Engineer: What is the target, and where is the site?

Analyst: It is a bacterial GatB/YqeY domain-containing protein. The site is mostly helical, with hydrophobic patches among charged side chains.

Engineer: The target sequence is: MTLRERIEIDFKAAFKSSDKARLSSLRLIKAAFKNREIEKREELSDDEVIEVLSTLAKQQKESIVEFRKGGRTDLVLKEEAELGVIKEYLPEELPEEEIDRMINECISEVSASSISDMGRIMKVLMPRIKGRADGKVVNAKVRKILQDKERS

The starting design, a 90-residue minibinder, is: SERRREIREEIREIRADMRDILKEFEAYYQFYLDAQRSLEAARAAGDDDDEDAEELAERLERLASVLARKLPYFNILYEILYELLSQLEQ

This is the structural model for those sequences.
Amino acid sequence: MTLRERIEIDFKAAFKSSDKARLSSLRLIKAAFKNREIEKREELSDDEVIEVLSTLAKQQKESIVEFRKGGRTDLVLKEEAELGVIKEYLPEELPEEEIDRMINECISEVSASSISDMGRIMKVLMPRIKGRADGKVVNAKVRKILQDKERS
Amino acid sequence: SERRREIREEIREIRADMRDILKEFEAYYQFYLDAQRSLEAARAAGDDDDEDAEELAERLERLASVLARKLPYFNILYEILYELLSQLEQ
């Protein structure tokens, strides 16, 4: 069963149970997938579904910070509820130690020694961490490790 | 009929979702107006801190980016709403 099939089943279940908050959150998720398919003009793979959900979760976290600073508790609660539903479909986030371990494993696998190897590392690493870590944070970690290796 | 009742309920839910998105747009616009007034007041008083103005601009940019990504979602909800209203007229 694909992730989208699971989301569709959950949407129908929420509709039958009249769970309005959950329906609203799932409708947002389904619309995000539709927008991505329109841009792409193809159906989304499960990897692409996870990418859309990860991006949406990141955006929701950023909104929560801004609405909280602006005193809009009503919008914060709405965004937090939506974030909670989105996370149900994402893999569990990796602890920082696990991310560091995976980075070092990938560096060893491709025999990387310098910043010029960044692309080769990320090509192997990104599929492994998709949906479980922020790609921008991981990129920064890899860059730092490679810089340290160059200085050794 | 049961189907028509389900359609009317879905219409109400979609309208609520659209209203929530509009509330987010309204909140951004108020933050933007408040920020503009605060920056102008600080500049007029000679108390302007360039770092504070830059930080505020970055906040507004982040929020605008989030809201801009919700616009396609609003349009999709509108299309669904239109289709449902058409079904009620059959």

Analyst: Every structure and binding outcome here is computed, with no experiment behind it. Changed positions belong to the binder, and the residues they touch to the target. Each trial is compared with the parent, the best design so far.

Engineer: Trial 1 changes F to N at position 31 and V to L at 66. F31 rests against F67, G70 and R72, while V66 grazes Q59, E62 and S63. Is binding diminished?

Analyst: Yes, predicted binding is diminished, and the binder's placement becomes uncertain. Losing the ring may matter, but either change could be responsible.

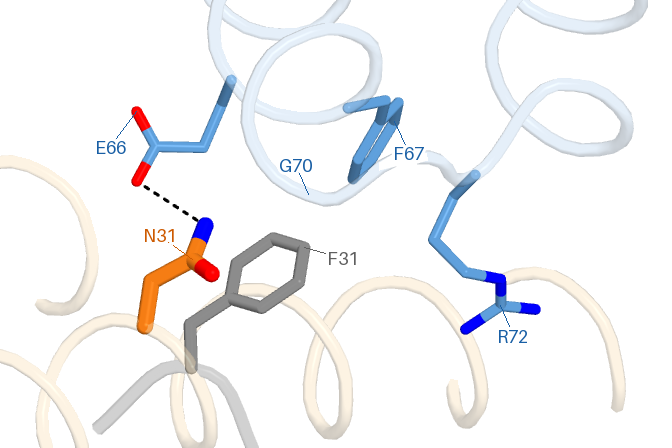
F to N at position 31 near target F67, G70 and R72, with the old side chain gray, the new orange and target residues blue. Here and below, any dashes link polar atoms that lie close in one sampled model; the text counts only contacts that most of the models share.

Engineer: K70 forms a salt bridge with target E79. Would K to V at position 70 tighten or loosen the grip?

Analyst: Neither, the prediction suggests. The bridge disappears, but binder K23 gains one with target D74, perhaps compensating.

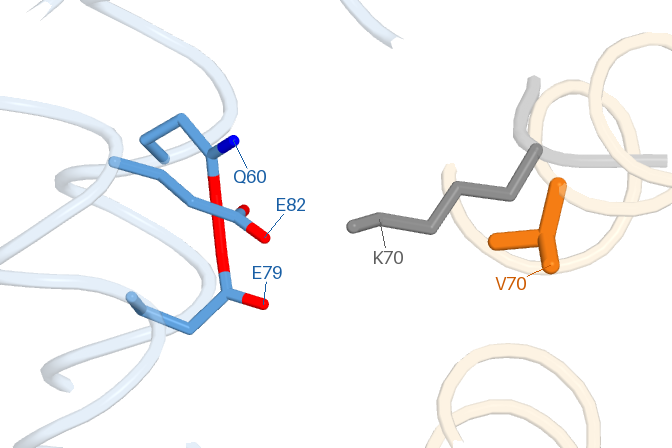
K to V at position 70, near target Q60, E79 and E82.

Engineer: Would F to Y at position 31, against F67, G70 and R72, be a step backward?

Analyst: More like standing still, as modelled. Tyrosine keeps only the F67 contact, so a ring there may be enough.

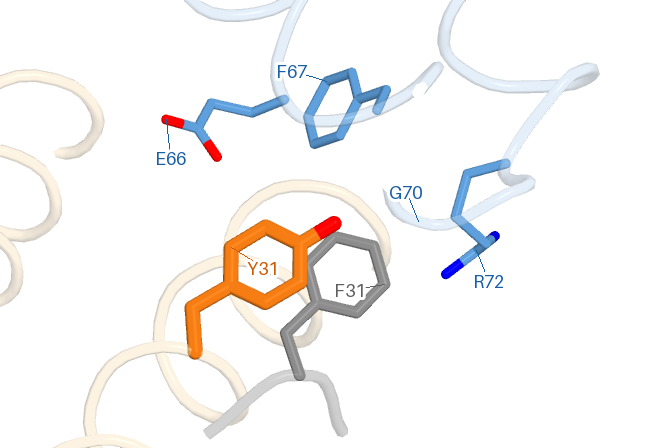
F to Y at position 31, near target F67, G70 and R72.

Engineer: Next come K to H at position 23 and L to H at 63. K23 brushes R72 and L75, and L63 brushes E66 and F67. Is binding diminished?

Analyst: Yes, sharply in the prediction, which yields no reliable arrangement. Such faint contacts explain little, and the changes cannot be separated.

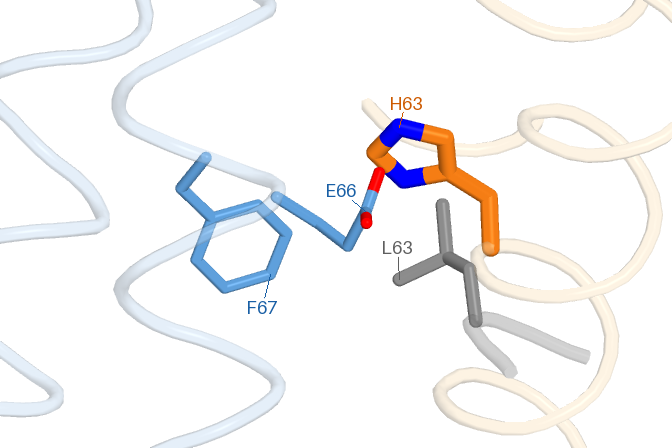
L to H at position 63, near target E66 and F67.

Engineer: Binder E79 only skims target K34. Would E to W at position 79 tighten or loosen the grip?

Analyst: Loosen it greatly, by prediction, leaving the docking unsettled. A bulky ring may suit this lysine's surroundings less than an acid does.

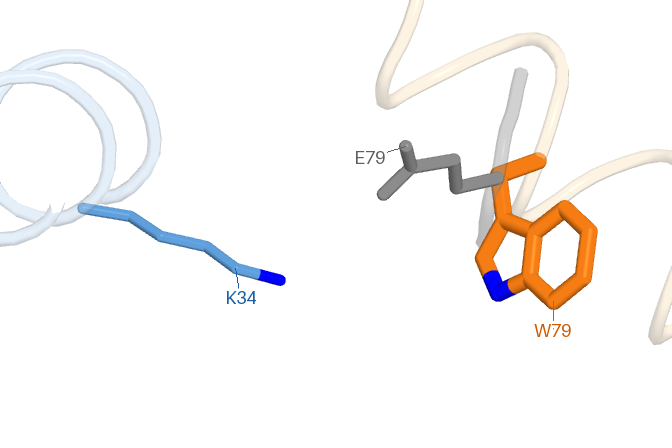
E to W at position 79, near target K34.

Engineer: Would L to I at position 63, just reaching E66 and F67, be a step backward?

Analyst: No, predicted binding holds level. Isoleucine makes no lasting contact, but there was little to lose.

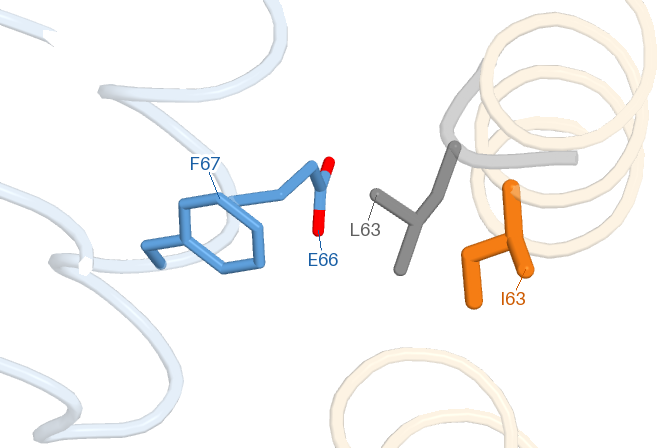
L to I at position 63, near target E66 and F67.

Engineer: Consider D to Q at position 17 with Y to F at 73. D17 hydrogen-bonds to S24 and pairs with R27. Y73 lies against R27, L28 and A31, hydrogen-bonding to L28's backbone. Is binding diminished?

Analyst: No, it is modelled as undiminished. Glutamine still bonds to S24, and phenylalanine still covers L28 and A31. Those contacts may matter more than the lost charge and hydroxyl.

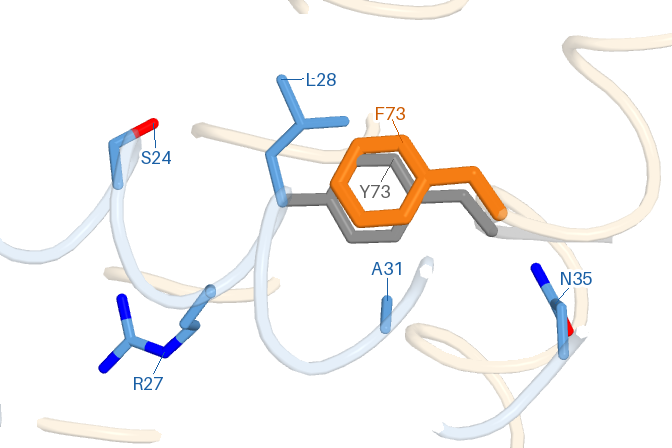
Y to F at position 73, near target R27, L28 and A31.

Engineer: R59 pairs with E66 and sits beside the like-charged K69. Would R to H at position 59 tighten or loosen the grip?

Analyst: Loosen it, computationally, with no dependable pose. Histidine, shorter and mostly neutral, probably cannot replace the salt bridge.

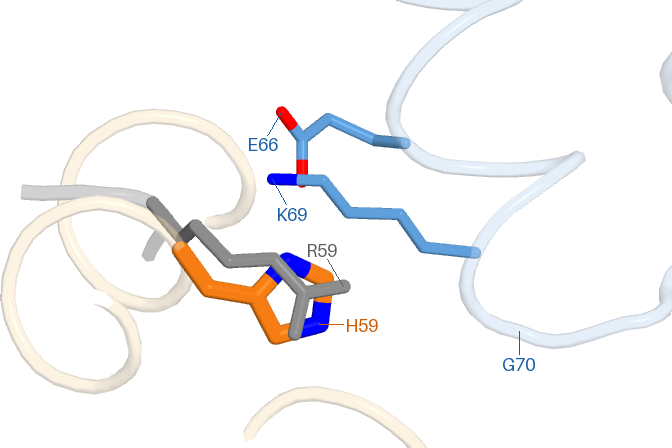
R to H at position 59, near target E66, K69 and G70.

Engineer: Would E to R at binder position 79, at the fringe of K34, be a step backward?

Analyst: Yes, predicted binding worsens. Arginine merely grazes I38. Both replacements here remove the acid, suggesting that its charge helps near K34.

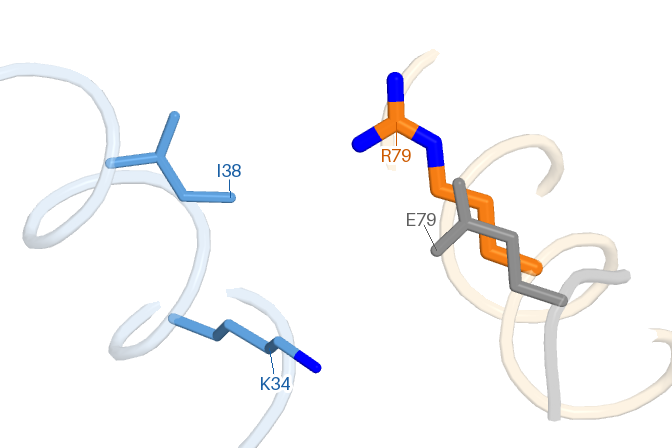
E to R at position 79, near target K34 and I38.

Engineer: With K to N at position 70, which bridges to target E79, is binding diminished?

Analyst: No, it is predicted to stay about the same. Like valine, asparagine finds no stable partner, so this bridge seems dispensable.

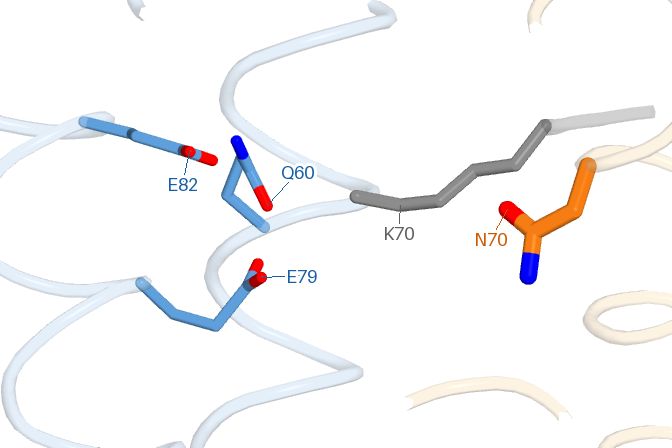
K to N at position 70, near target Q60, E79 and E82.

Engineer: I14 leans on R27, and P72 hardly reaches N35. Would I to L at position 14 with P to N at 72 tighten or loosen the grip?

Analyst: Tighten it greatly, in the model, and this becomes the parent. L14 stays against R27, N72 hydrogen-bonds to N35, and binder E6, E9 and E10 settle against target F15. Replacing proline may also steady the second helix, though neither change can be credited alone.

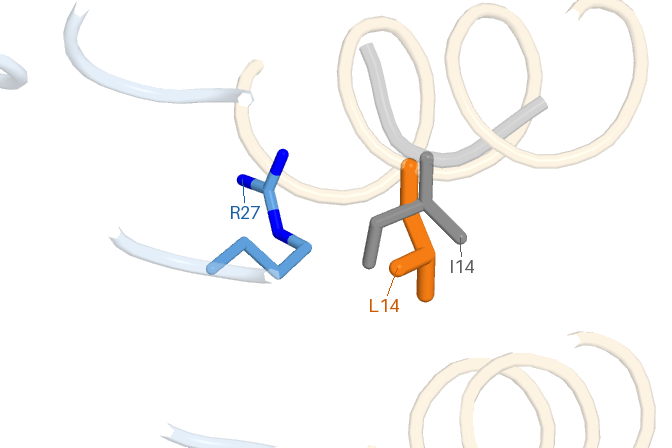
I to L at position 14, near target R27.

Engineer: D17 engages S24 and R27, and L77 also meets R27. Would D to A at position 17 with L to I at 77 be a step backward?

Analyst: Yes, computed binding worsens. Neither new residue holds a contact. Unlike glutamine, alanine cannot hydrogen-bond to S24 through its side chain, but the change at 77 may contribute too.

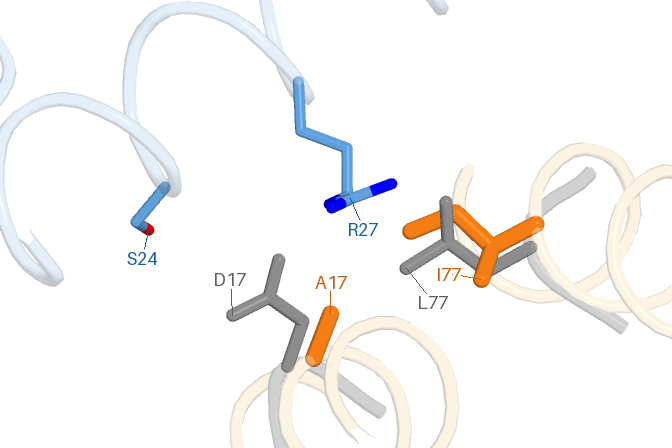
D to A at position 17 and L to I at 77, near target S24 and R27.

Engineer: Now E to M at position 10, against F15, joins Y to F at 73, against L28 and A31. Is binding diminished?

Analyst: No, the prediction is about level. Both retain those contacts, and the hydrogen bond to L28's backbone again looks expendable.

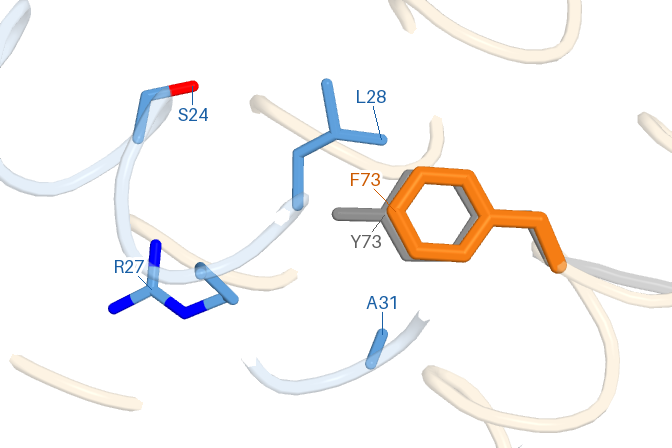
Y to F at position 73, near target L28 and A31.

Engineer: E10 touches F15. E24 touches F67 and bridges to K78, near the acidic target E79 and E82. Would E to N at position 10 with E to L at 24 tighten or loosen the grip?

Analyst: Loosen it, as predicted. N10 trades F15 for a hydrogen bond to R27, while L24 meets F67 and L75 without the bridge. Binder N72 also loses its bond to N35. Any of these losses could matter.

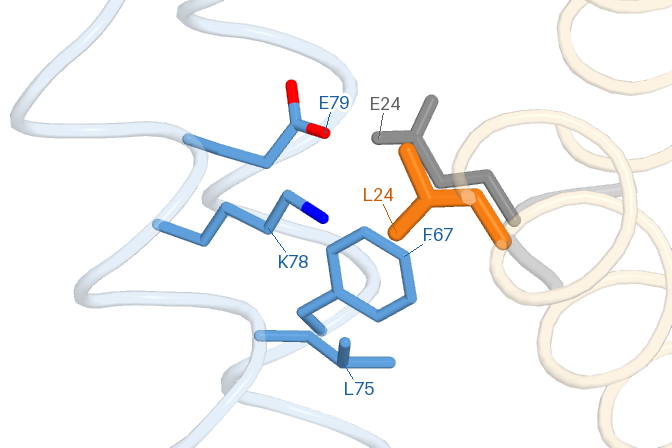
E to L at position 24, near target F67, L75, K78 and E79.

Engineer: D20 rests on K78, and A27 on F67. Would D to E at position 20 with A to F at 27 be a step backward?

Analyst: Yes, a large one in the model. E20 stays on K78 and F27 reaches F67, G70 and R72, but binder K23 loses its bridge to D74. The ring may crowd this patch, though its effect is not isolated.

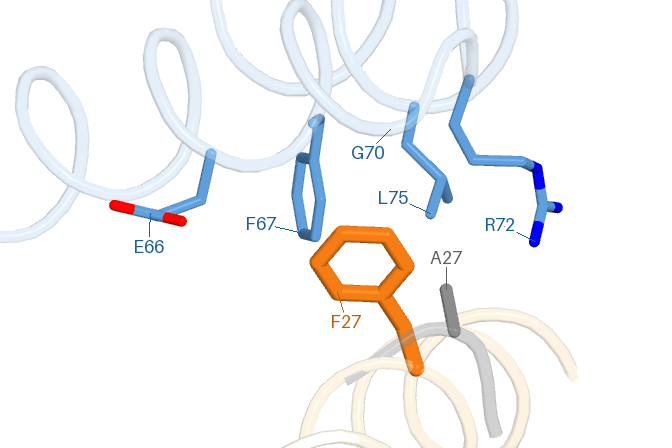
A to F at position 27, near target F67, G70 and R72.

Engineer: With E to P at position 10, beside F15, is binding diminished?

Analyst: Yes, predicted binding falls. Proline still touches F15, but binder E6 no longer does, possibly because proline distorts the first helix.

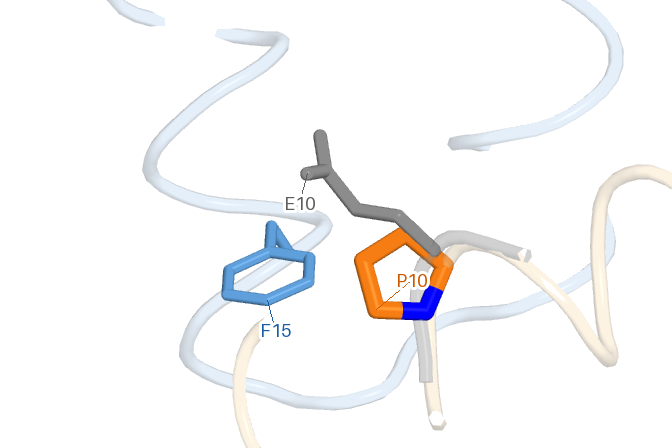
E to P at position 10, near target F15.

Engineer: V66 has no persistent contact in this parent. Would V to I at position 66 tighten or loosen the grip?

Analyst: Tighten it, the model indicates, so the change is kept. Isoleucine reaches target E62 and E66, and binder Y28 gains a hydrogen bond to S63's backbone. The extra carbon probably fills a gap. Leucine here came with another change, so its own effect is unknown.

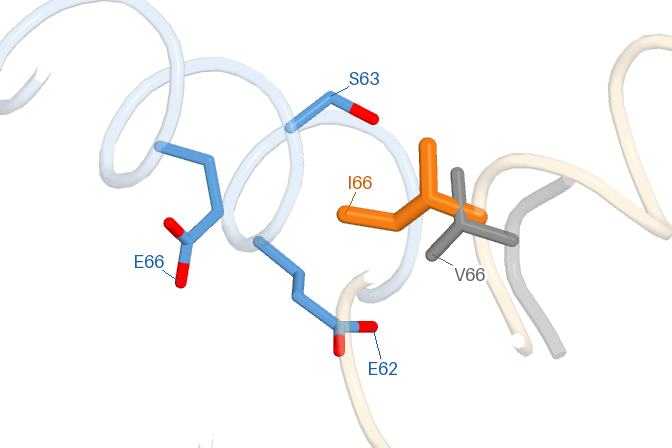
V to I at position 66, near target E62, S63 and E66.

Engineer: Which design is best overall?

Analyst: That last one, combining I to L at position 14, P to N at 72 and V to I at 66. It is predicted to bind far better than the start, with a confidently modelled interface.

Its sequence is: SERRREIREEIRELRADMRDILKEFEAYYQFYLDAQRSLEAARAAGDDDDEDAEELAERLERLASILARKLNYFNILYEILYELLSQLEQ

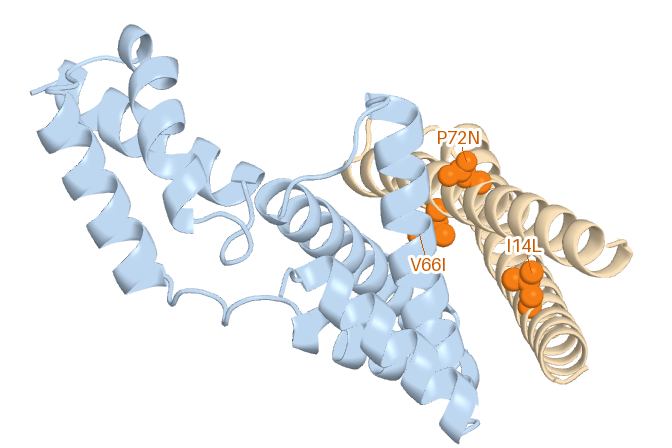
The final complex, with the target pale blue, the binder pale orange and side chains differing from the start as orange spheres.

Engineer: What does this target want from a binder?

Analyst: The predictions favor aromatic rings at binder position 31, against target F67, and at 73, against L28 and A31. They favor isoleucine at 66, arginine at 59 facing target E66, and glutamate at 79 near K34. Leucine at 14 against R27 and asparagine at 72 bonding to N35 are favored as a pair. More tentatively, 17 suits a hydrogen-bonding partner for S24, 10 a long side chain against F15, and 24 an acid facing K78. Position 70 tolerates losing its charge. The predictions argue against proline at 10, histidine at 59, tryptophan or arginine at 79, and possibly bulk at 27.